Shaping a minibinder against bacterial mannose-1-phosphate guanylyltransferase

The starting design is an 81-residue minibinder that rests its second and third helices against a helix and nearby loops of bacterial mannose-1-phosphate guanylyltransferase. All structures and effects on binding here are computed, and none has been tested by experiment.

Target: MFAVIMAGGQGTRFWPKSRRSKPKQFLDIIGNETMIRRTIDRLTPVVPKEKIYAVVNASHLQDTIGQTGLSEDSIIVEPIGRNTAPCIGLAALYIQRKDPEGVMVALPADHHIEDQQAFLKTLLIAEEAATSSGYLITLGMEPKYPTTGFGYIEKGELLGESDSKEFFKVKRFTEKPDLSTAIEFLADGNFLWNSGIFVWKVSAILEQIKTHLPFLYKGLMKIREAIGTGQEKETISEVYSNIEGISIDYGVMEKSDITAVIPSDFGWNDVGSWASLDEVLPKDQDGNLLIGKCISLDTRDTVVYGKDKLIATLGLDGIVVVDTEDAILISRKDKCQDVKKIVETLEKEGMDEYL

Starting design: MKLTEEDKKFLKEFLEIAYEIKYDDEVLKKNLERLKKIFEKYKKTKDKNEKDKLFQKIKRLMEAIAYVIEKNYGYKFDIDF

Computed backbone of the complex, before any changes:
């Protein structure tokens, strides 16, 4: 099994802690290690480090080397972001060169997984399912609440069982539904959250890219011929300048008829905003998550993320406070999905020192 | 599993409270009506397997509605069948 950690994101939802030079995957917002390091360390019990690849933006190459302990040969560089389908396709070429029969697990660099043992066991089952069926396997999370923030996967017919886990043909992928639809999905009981974790043979995903994204495939074949030559970097740059960005979800998974889902429950959380941080870290008796030097009175359901500066709260309900050296965010907890609008405003007003 | 008489009483109280909390919330109104219809179907259903499926759907729908009410309006239901 090879692992591909998709680390090309430019996520702004953790502003002011995240910046252009330091996106979410390079933050240590959960524990002492960066999100990308935690992702790597979670895999090493079953994926040898030499079989772990990180796909990164060129601007983050040096930080990736310094923070991950991966060799430079294990870091695949994208010159610009083109979403997940080119990211996965590019990584598949490097894996195919090493092992034409290789199985890839593709996963985000910046998600949280609480139960490592259950996660690793599920990956091994997914590898077996991908090898035996030739299907594109996704890990579907048992939904705990009706959220509009995740895509959903509808289970279809039972395809098989591996080591006491069932896997089902995917009937439908649905992008982020409205709230009424999300409630309906939970009531139905046949829907799972789309985790963005995929397991497949590199030959299977390349064939599905050929079928559903022929223009991308043509570019990938050009890159494949250039790998290991003096033209490699230039060829990647040329191909990337001419392709459209598209997610693997939209470009392949939603169109393919060989997709399957394994229902899973290993404490997955995408940590999508400051507000969701209290879903993965312990709260006090008033429902507050208080990090750093804090005094809180008459305060509930509030997240404070500080360091050495004293932060005092009095009479707050459902607020997020984030203190950094040069900026402070104060937001309603239910508005934290909109932090990117602050980043957009800073860009429009030319306040580049805060970006 | 099946609803006890205590569970049926709790479901009725749940519907009454949820309607009063936010009667002008169209998402909640739609889903409360759905819950009511499923409960009426459950009461009339004789087949054990179908009745069990309706019971699970009632439970899941109540939990989803209760989550939304707590998150958006602050009222917490103690759902335990």
């Amino acid at each position: 099994m090879f692992a591909v950690i998709m680390a090309g994101g430019q996520g702004t939802r953790f502003w002011p802690k995240s910046r252009r030079s330091k996106p979410k995957q390079f933050l240590d917002i959960i524990g002492n290690e960066t999100m990308i390091r935690r992702t790597i360390d979670r895999l090493t019990p079953v994926v040898p480090k030499e079989k772990i690849y990180a796909v990164v933006n060129a601007s983050h190459l040096q930080d990736t080397i310094g923070q991950t302990g991966l060799s430079e040969d294990s870091i695949i560089v994208e010159p610009i972001g083109r979403n997940t389908a080119p990211c996965i396709g590019l990584a598949a070429l490097y894996i195919q060169r090493k092992d034409p029969e290789g199985v890839m697990v593709a996963l985000p660099a910046d998600h949280h997984i609480e139960d490592q043992q259950a996660f690793l066991k599920t990956l091994l089952i997914a590898e077996e399912a991908a090898t035996s069926s030739g299907y594109l396997i996704t890990l579907g999370m048992e939904p705990k609440y009706p959220t509009t923030g995740f895509g959903y996967i509808e289970k279809g017919e039972l395809l098989g069982e591996s080591d006491s886990k069932e896997f089902f043909k995917v009937k439908r992928f649905t992008e982020k539904p409205d709230l009424s639809t999300a409630i309906e999905f939970l009531a139905d009981g046949n829907f799972l959250w789309n985790s963005g974790i995929f397991v497949w043979k590199v030959s299977a995903i390349l064939e599905q890219i050929k079928t559903h994204l022929p223009f991308l495939y043509k570019g990938l074949m050009k890159i494949r011929e250039a790998i290991g030559t003096g033209q490699e970097k230039e060829t990647i740059s040329e191909v990337y300048s001419n392709i459209e960005g598209i997610s693997i979800d939209y470009g392949v998974m939603e169109k393919s008829d060989i997709t399957a889902v394994i229902p899973s429950d290993f404490g997955w959380n995408d940590v999508g905003s400051w507000a969701s941080l209290d879903e993965v870290l312990p709260k006090d008796q008033d429902g507050n998550l208080l990090i750093g030097k804090c005094i809180s009175l008459d305060t509930r359901d509030t997240v404070v993320y500080g360091k050495d500066k004293l932060i005092a709260t009095l009479g707050l309900d459902g607020i997020v406070v984030v203190d950094t050296e040069d900026a402070i965010l104060i937001s309603r907890k239910d508005k934290c999905q909109d932090v990117k609008k602050i980043v957009e405003t800073l860009e429009k007003e030319g306040m580049d020192e805060y970006l | 599993m099946k609803l006890t008489e205590e569970d049926k009483k709790f479901l009725k109280e749940f519907l009454e409270i949820a309607y009063e909390i936010k009667y002008d919330d169209e998402v909640l109104k739609k889903n409360l009506e759905r819950l009511k219809k499923i409960f009426e179907k459950y009461k009339k259903t004789k087949d054990k397997n179908e009745k069990d499926k309706l019971f699970q759907k009632i439970k899941r729908l109540m939990e989803a509605i209760a989550y939304v009410i707590e998150k958006n309006y602050g009222y917490k239901f103690d759902i335990d069948f």

From binder helix 2, Val27 lies against the target's Leu179 and Ser180, Asn31 touches Ile183, and Arg34 forms a salt bridge with Glu184. From helix 3, Lys57 and Leu61 meet the target's Ala187, while Arg60 hydrogen-bonds to the backbone of Leu186, Ala187 and Asp188. Further along, Ala64 faces the target's Pro146 and Leu186, Tyr67 covers Tyr145 and Pro146, and Val68 meets Leu179 and Ile183.

Every swap is in the binder. Each mutant is built from and compared with the reference, the best design so far.

Does N31M/R60M/L61Q/Y67V damage the interface? Yes, predicted binding suffers badly. The mutant finds no reliable placement, so its contacts cannot be read. It gives up Arg60's backbone hydrogen bonds and the ring that covers the target's Tyr145 and Pro146, but these simultaneous swaps cannot be judged separately.

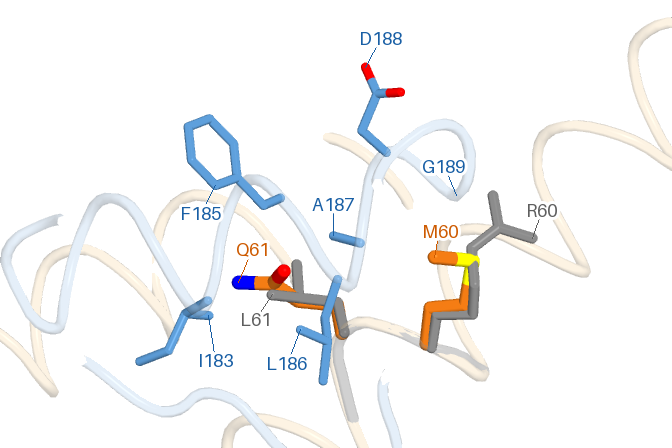
R60M and L61Q are overlaid on the reference pose near target Ile183 and Phe185 to Gly189, with old side chains gray, new ones orange and target residues blue. These views use one predicted model apiece and draw its polar contacts as dashes; the discussion ignores those that don't recur across predictions.

In the model, does V68L tighten or loosen the complex? It loosens it. Leucine keeps valine's contacts with the target's Leu179 and Ile183 and also reaches Pro146. However, the binder's Val27 loses Ser180, Ala64 loses Leu186, and Arg60 loses its hydrogen bond to Leu186. The longer side chain probably props the surfaces apart.

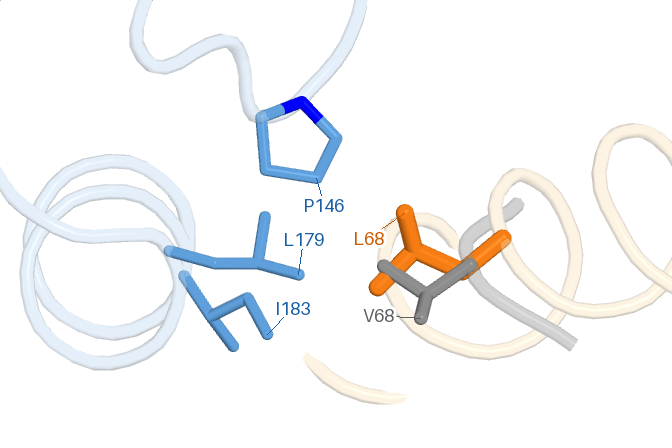
V68L is shown with target Pro146, Leu179 and Ile183.

Is Y67F expected to improve, impair or maintain binding? It likely maintains it. Phenylalanine covers the target's Tyr145 and Pro146 just as tyrosine does, suggesting that the hydroxyl adds little to the ring's packing. The reference keeps Tyr67.

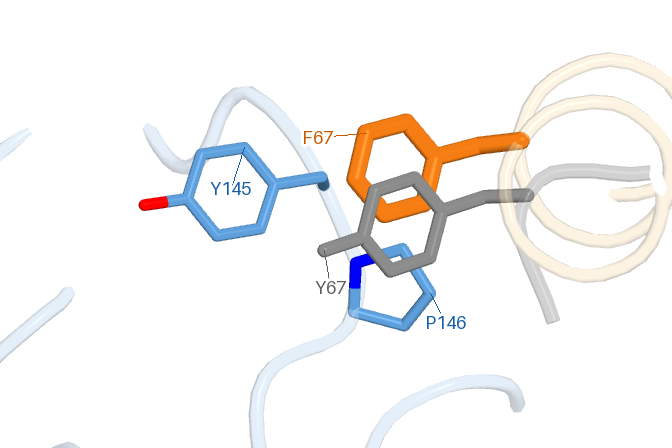
Y67F is shown with target Tyr145 and Pro146.

Where does R34L/K57R/L61V/A64V land relative to the reference? Far below it in predicted binding, with no dependable pose. Leucine cannot make Arg34's salt bridge to the target's Glu184, and the valines put branched side chains facing Ala187, Pro146 and Leu186. Any of the swaps could contribute.

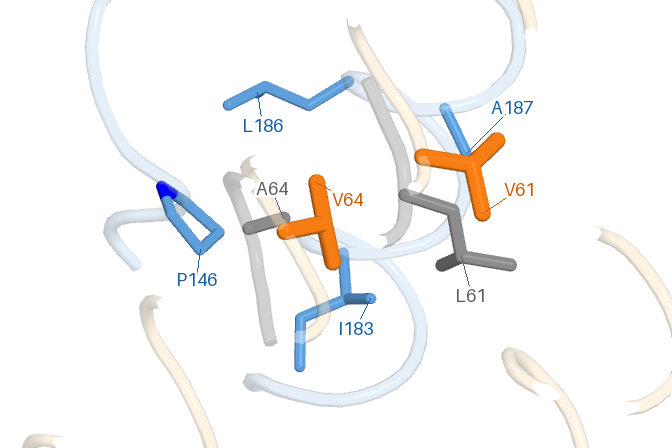
A64V and L61V are shown with target Pro146, Ile183, Leu186 and Ala187.

Does R60Y harm the interface? Yes, binding likely suffers greatly, and the model cannot settle on a placement. Arg60 reaches the backbone where the target helix ends, at Leu186 to Asp188. Helix ends like this expose carbonyl oxygens, which suit arginine's positive, hydrogen-donating tip. A rigid, neutral tyrosine presumably cannot do the same job.

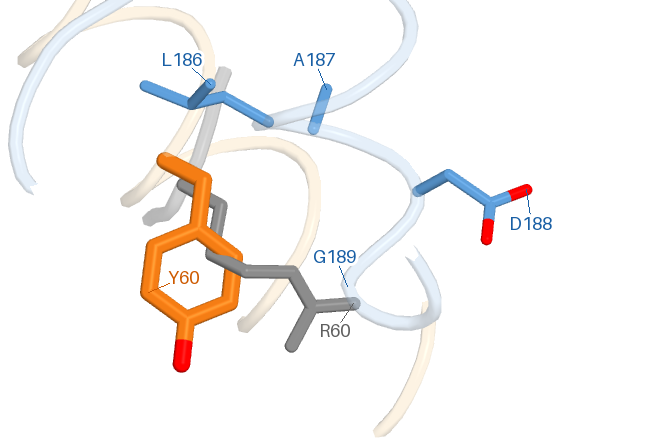
R60Y is shown with target Leu186, Ala187, Asp188 and Gly189.

Does R34K tighten or loosen the modelled complex? Neither. Lysine keeps the salt bridge to the target's Glu184, though it lacks arginine's packing against that residue. Either positive side chain seems to serve, and Arg34 stays.

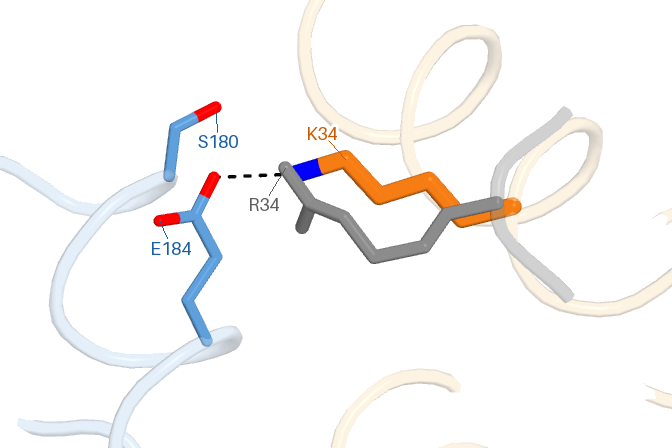
R34K is shown with target Ser180 and Glu184.

Should we expect K57Y to improve, impair or maintain binding? It likely improves it. Lysine touches only the target's Ala187, whereas tyrosine lies against both Ala187 and Asp188. The broad ring probably covers the end of the helix more fully. This mutant becomes the reference.

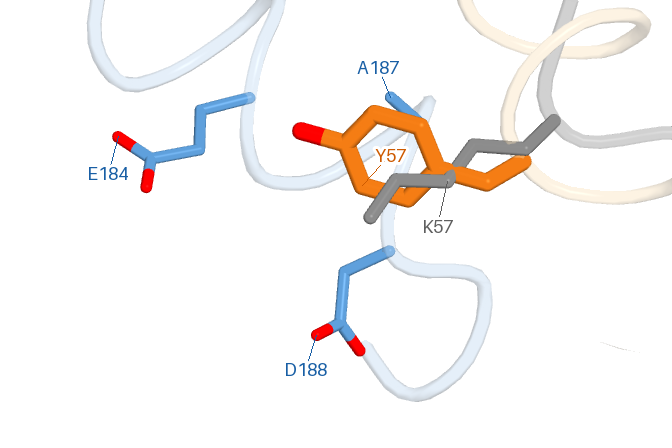
K57Y is shown with target Glu184, Ala187 and Asp188.

Where does V27A/N31D/R60M/A64V fall relative to the reference? Below it in predicted binding, and in a different pose. Ala27 loses the target's Leu179 and Ser180, and Asp31 trades Ile183 for a hydrogen bond to Ser180. Met60 lies on Pro146 and Ile183 instead of bonding to the helix end, while Val64 moves to Leu179. The new contacts apparently do not make up for the old.

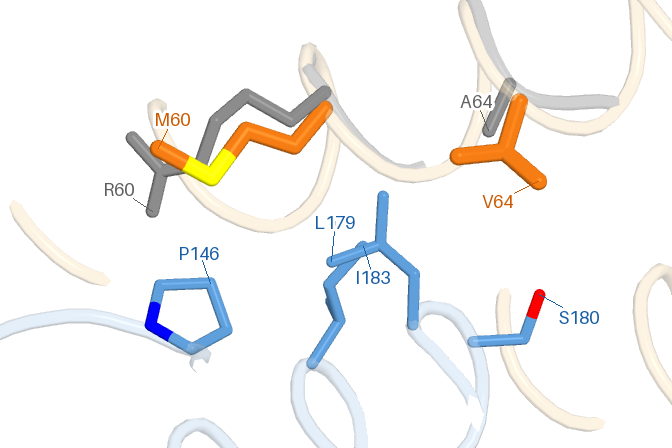
R60M and A64V are shown in superimposed binders near target Pro146, Leu179, Ser180 and Ile183.

Does L15I/N31Q/I38T/L61H damage the interface? No, it likely benefits binding. Gln31 keeps asparagine's contact with the target's Ile183 and adds hydrogen bonds to Glu184 and to both the side chain and backbone of Ser180. His61 touches Ala187 as leucine did, and positions 15 and 38 make no lasting target contact before or after. Glutamine's extra reach is a plausible explanation, but the gain belongs to the group, and all its swaps enter the reference.

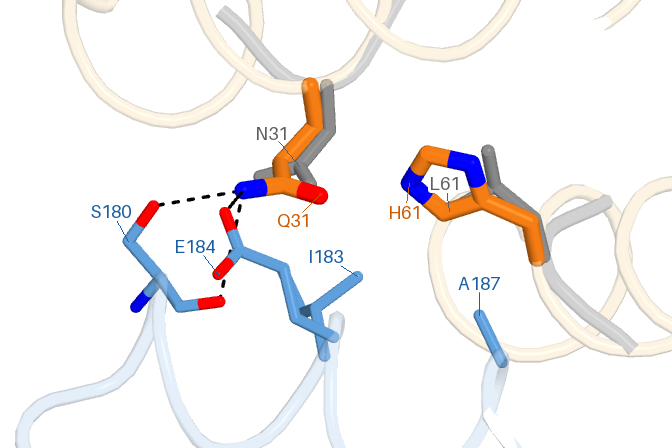
N31Q and L61H are shown with target Ser180, Ile183, Glu184 and Ala187.

In the model, does T38V tighten or loosen the complex? Neither. These similarly shaped side chains on helix 2 both stay clear of the target, and the hydroxyl seems unimportant. Thr38 remains.

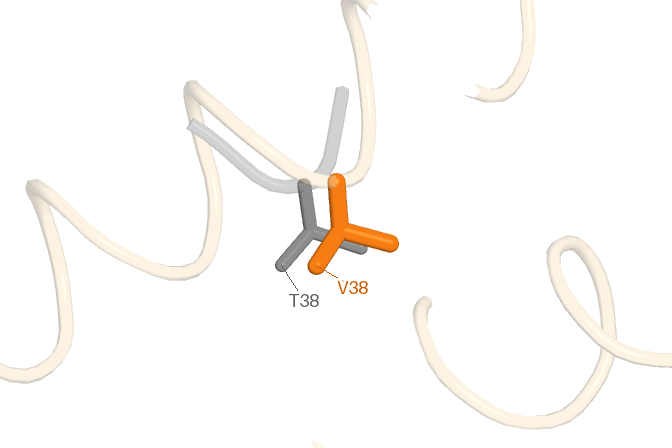
T38V is shown, with no target residue close enough to draw.

Is A64L predicted to improve, impair or maintain binding? It likely impairs it. In the reference, Ala64 nestles among the target's Pro146, Ile183 and Leu186. Leucine exchanges Ile183 for Ala187, while the binder's Arg60 loses its hydrogen bond to Leu186 and its contact with Gly189, and Val68 loses Leu179. As at position 68, added bulk appears to disturb the neighbours.

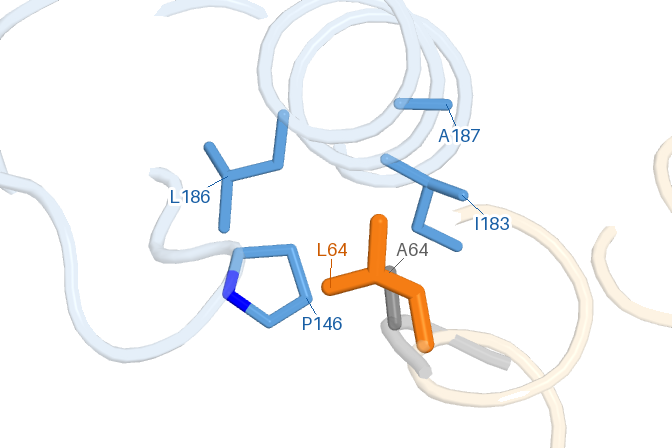
A64L is shown with target Pro146, Ile183, Leu186 and Ala187.

Where does Q56E land relative to the reference? On par in predicted binding. Position 56 on helix 3 has no persistent target contact with either side chain, which may be why the added negative charge is tolerated. Gln56 stays.

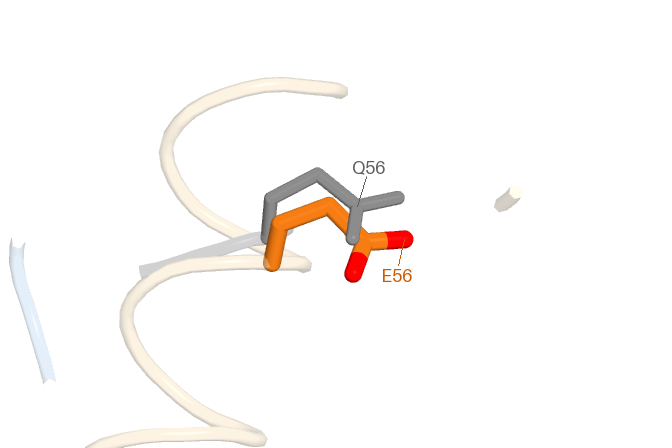
Q56E is shown, with no target residue nearby.

Does K29Q hurt the interface? No, binding likely holds. Neither lysine nor glutamine at this helix 2 position engages the target, so removing the charge breaks no steady contact. The reference keeps Lys29.

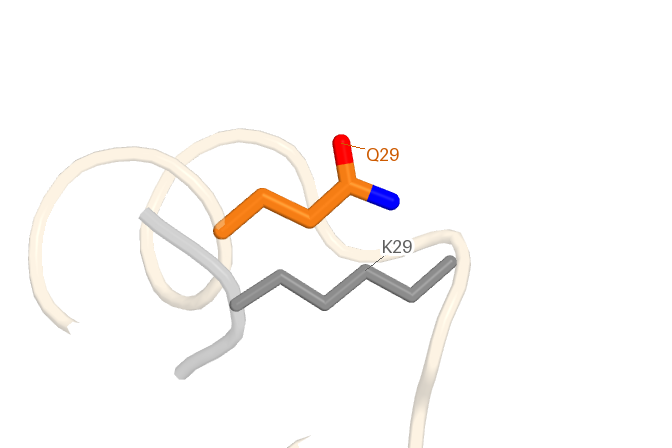
K29Q is shown, with no target residue in range.

Does R60M tighten or loosen the computed complex? It loosens it greatly, leaving no trustworthy pose. Seen earlier only among other swaps, this change now stands alone. Methionine is long and flexible but cannot donate hydrogen bonds to the backbone of the target's Leu186, Ala187 and Asp188, suggesting that arginine's charged tip is what matters.

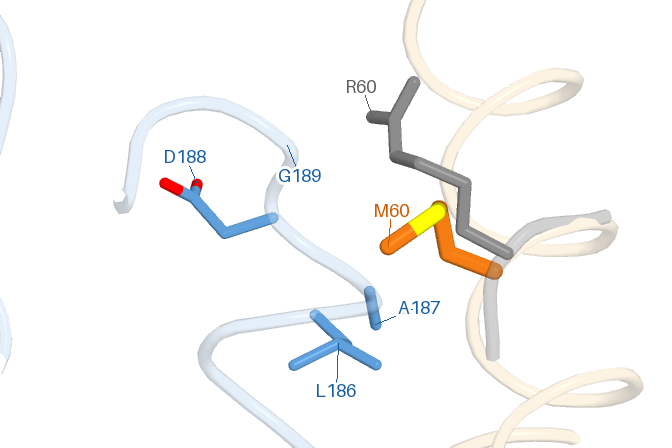
R60M is overlaid on the reference pose beside target Leu186, Ala187, Asp188 and Gly189.

Would Q31D be expected to improve, impair or maintain binding? It likely impairs it severely. Aspartate still touches the target's Ile183 but loses glutamine's hydrogen bonds to Ser180 and Glu184. The binder's Arg34 picks up a bond to Ser180 and Tyr57 one to Glu184, without rescuing the result. Aspartate is shorter, cannot normally donate hydrogen bonds, and brings negative charge near Glu184, all of which may count against it.

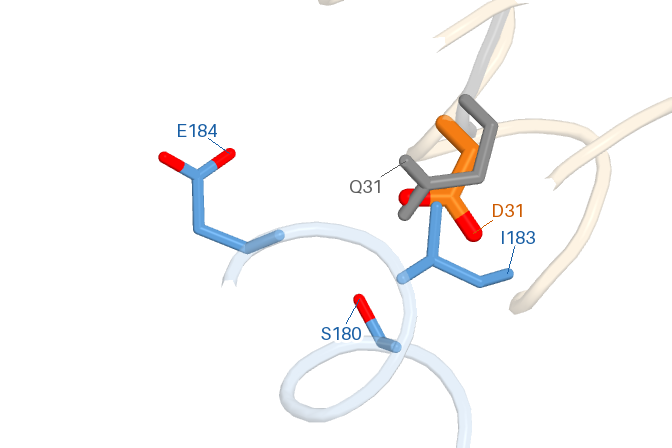
Q31D is shown with target Ser180, Ile183 and Glu184.

Where does Y23P rank against the reference? Above it in predicted binding. Position 23 lies in a binder loop and has no steady hold on the target as either residue, so contacts do not explain the gain. Proline might stiffen the loop before helix 2, but that is conjecture. This mutant becomes the reference.

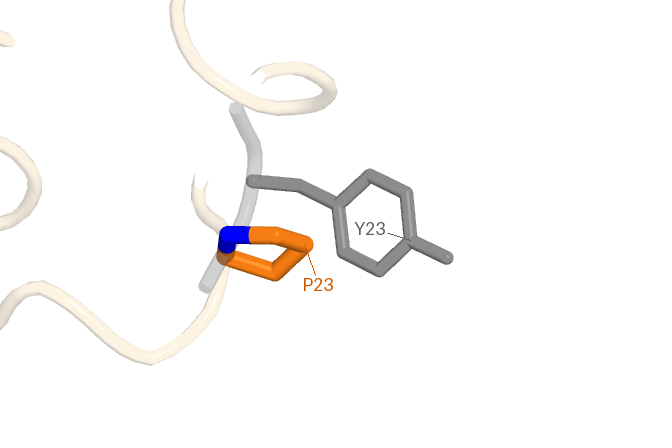
Y23P is shown, with no target residue close enough to draw.

Does Q31V/R60K/I65V/Y67D damage the interface? Yes, predicted binding suffers badly, and the pose shifts. Val31 keeps only the contact with the target's Ile183. Lys60 leaves the helix end to hydrogen-bond with Tyr145 and form a salt bridge with Glu279. Asp67 gives up Tyr145 and Pro146 and merely grazes Leu179, while position 65 only brushes Ile183 either way. Several anchors go at once, so no single swap can be blamed.

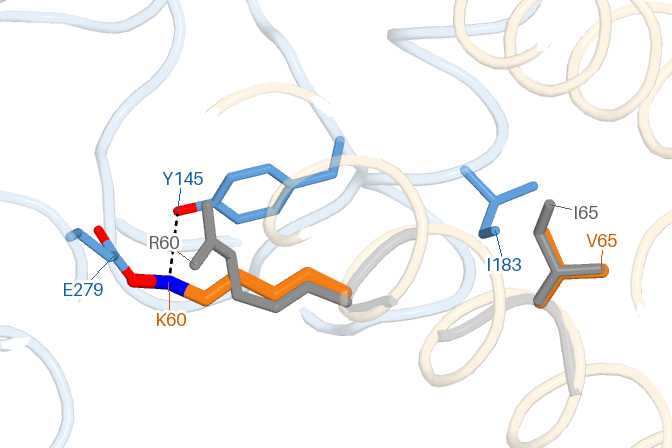
R60K and I65V are shown in superimposed binders near target Tyr145, Ile183 and Glu279.

The best design overall is therefore the Y23P mutant, which carries L15I/Y23P/N31Q/I38T/K57Y/L61H relative to the start. Its predicted binding is far better than the starting design's, and its interface is modelled with confidence.

Final design: MKLTEEDKKFLKEFIEIAYEIKPDDEVLKKQLERLKKTFEKYKKTKDKNEKDKLFQYIKRHMEAIAYVIEKNYGYKFDIDF

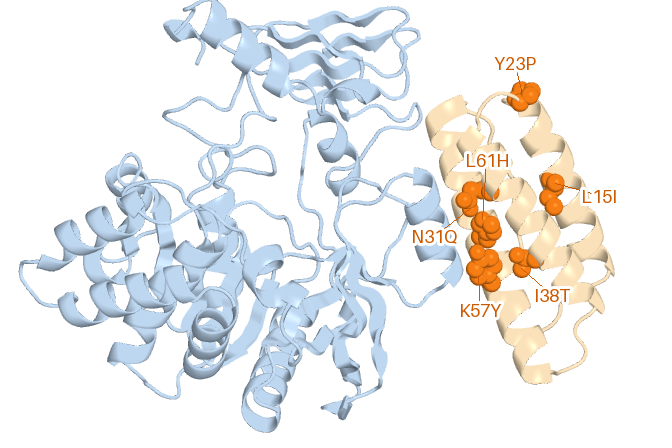
The whole final complex is shown with the target pale blue, the binder pale orange and side chains that differ from the start as orange spheres.

For this target, the predictions favor a binder that grips the helix from Leu179 to Asp188 and covers Tyr145 and Pro146. They favor arginine at binder position 60 to bond to the backbone at the helix end, glutamine at 31 to reach Ser180 and Glu184, and either arginine or lysine at 34 to pair with Glu184. Aromatic rings suit the ends of the patch, with tyrosine at 57 over Ala187 and Asp188, and tyrosine or phenylalanine at 67 over Tyr145 and Pro146.

Between these, the predictions favor compact nonpolar side chains, Ala64 and Val68, against the target's Pro146, Leu179, Ile183 and Leu186. The binder's Val27 and His61 complete the contact, though neither is tested alone, and proline is preferred to tyrosine at loop position 23. The changes to avoid, according to the models, are replacing Arg60, putting aspartate at 31, and crowding position 64 or 68 with leucine.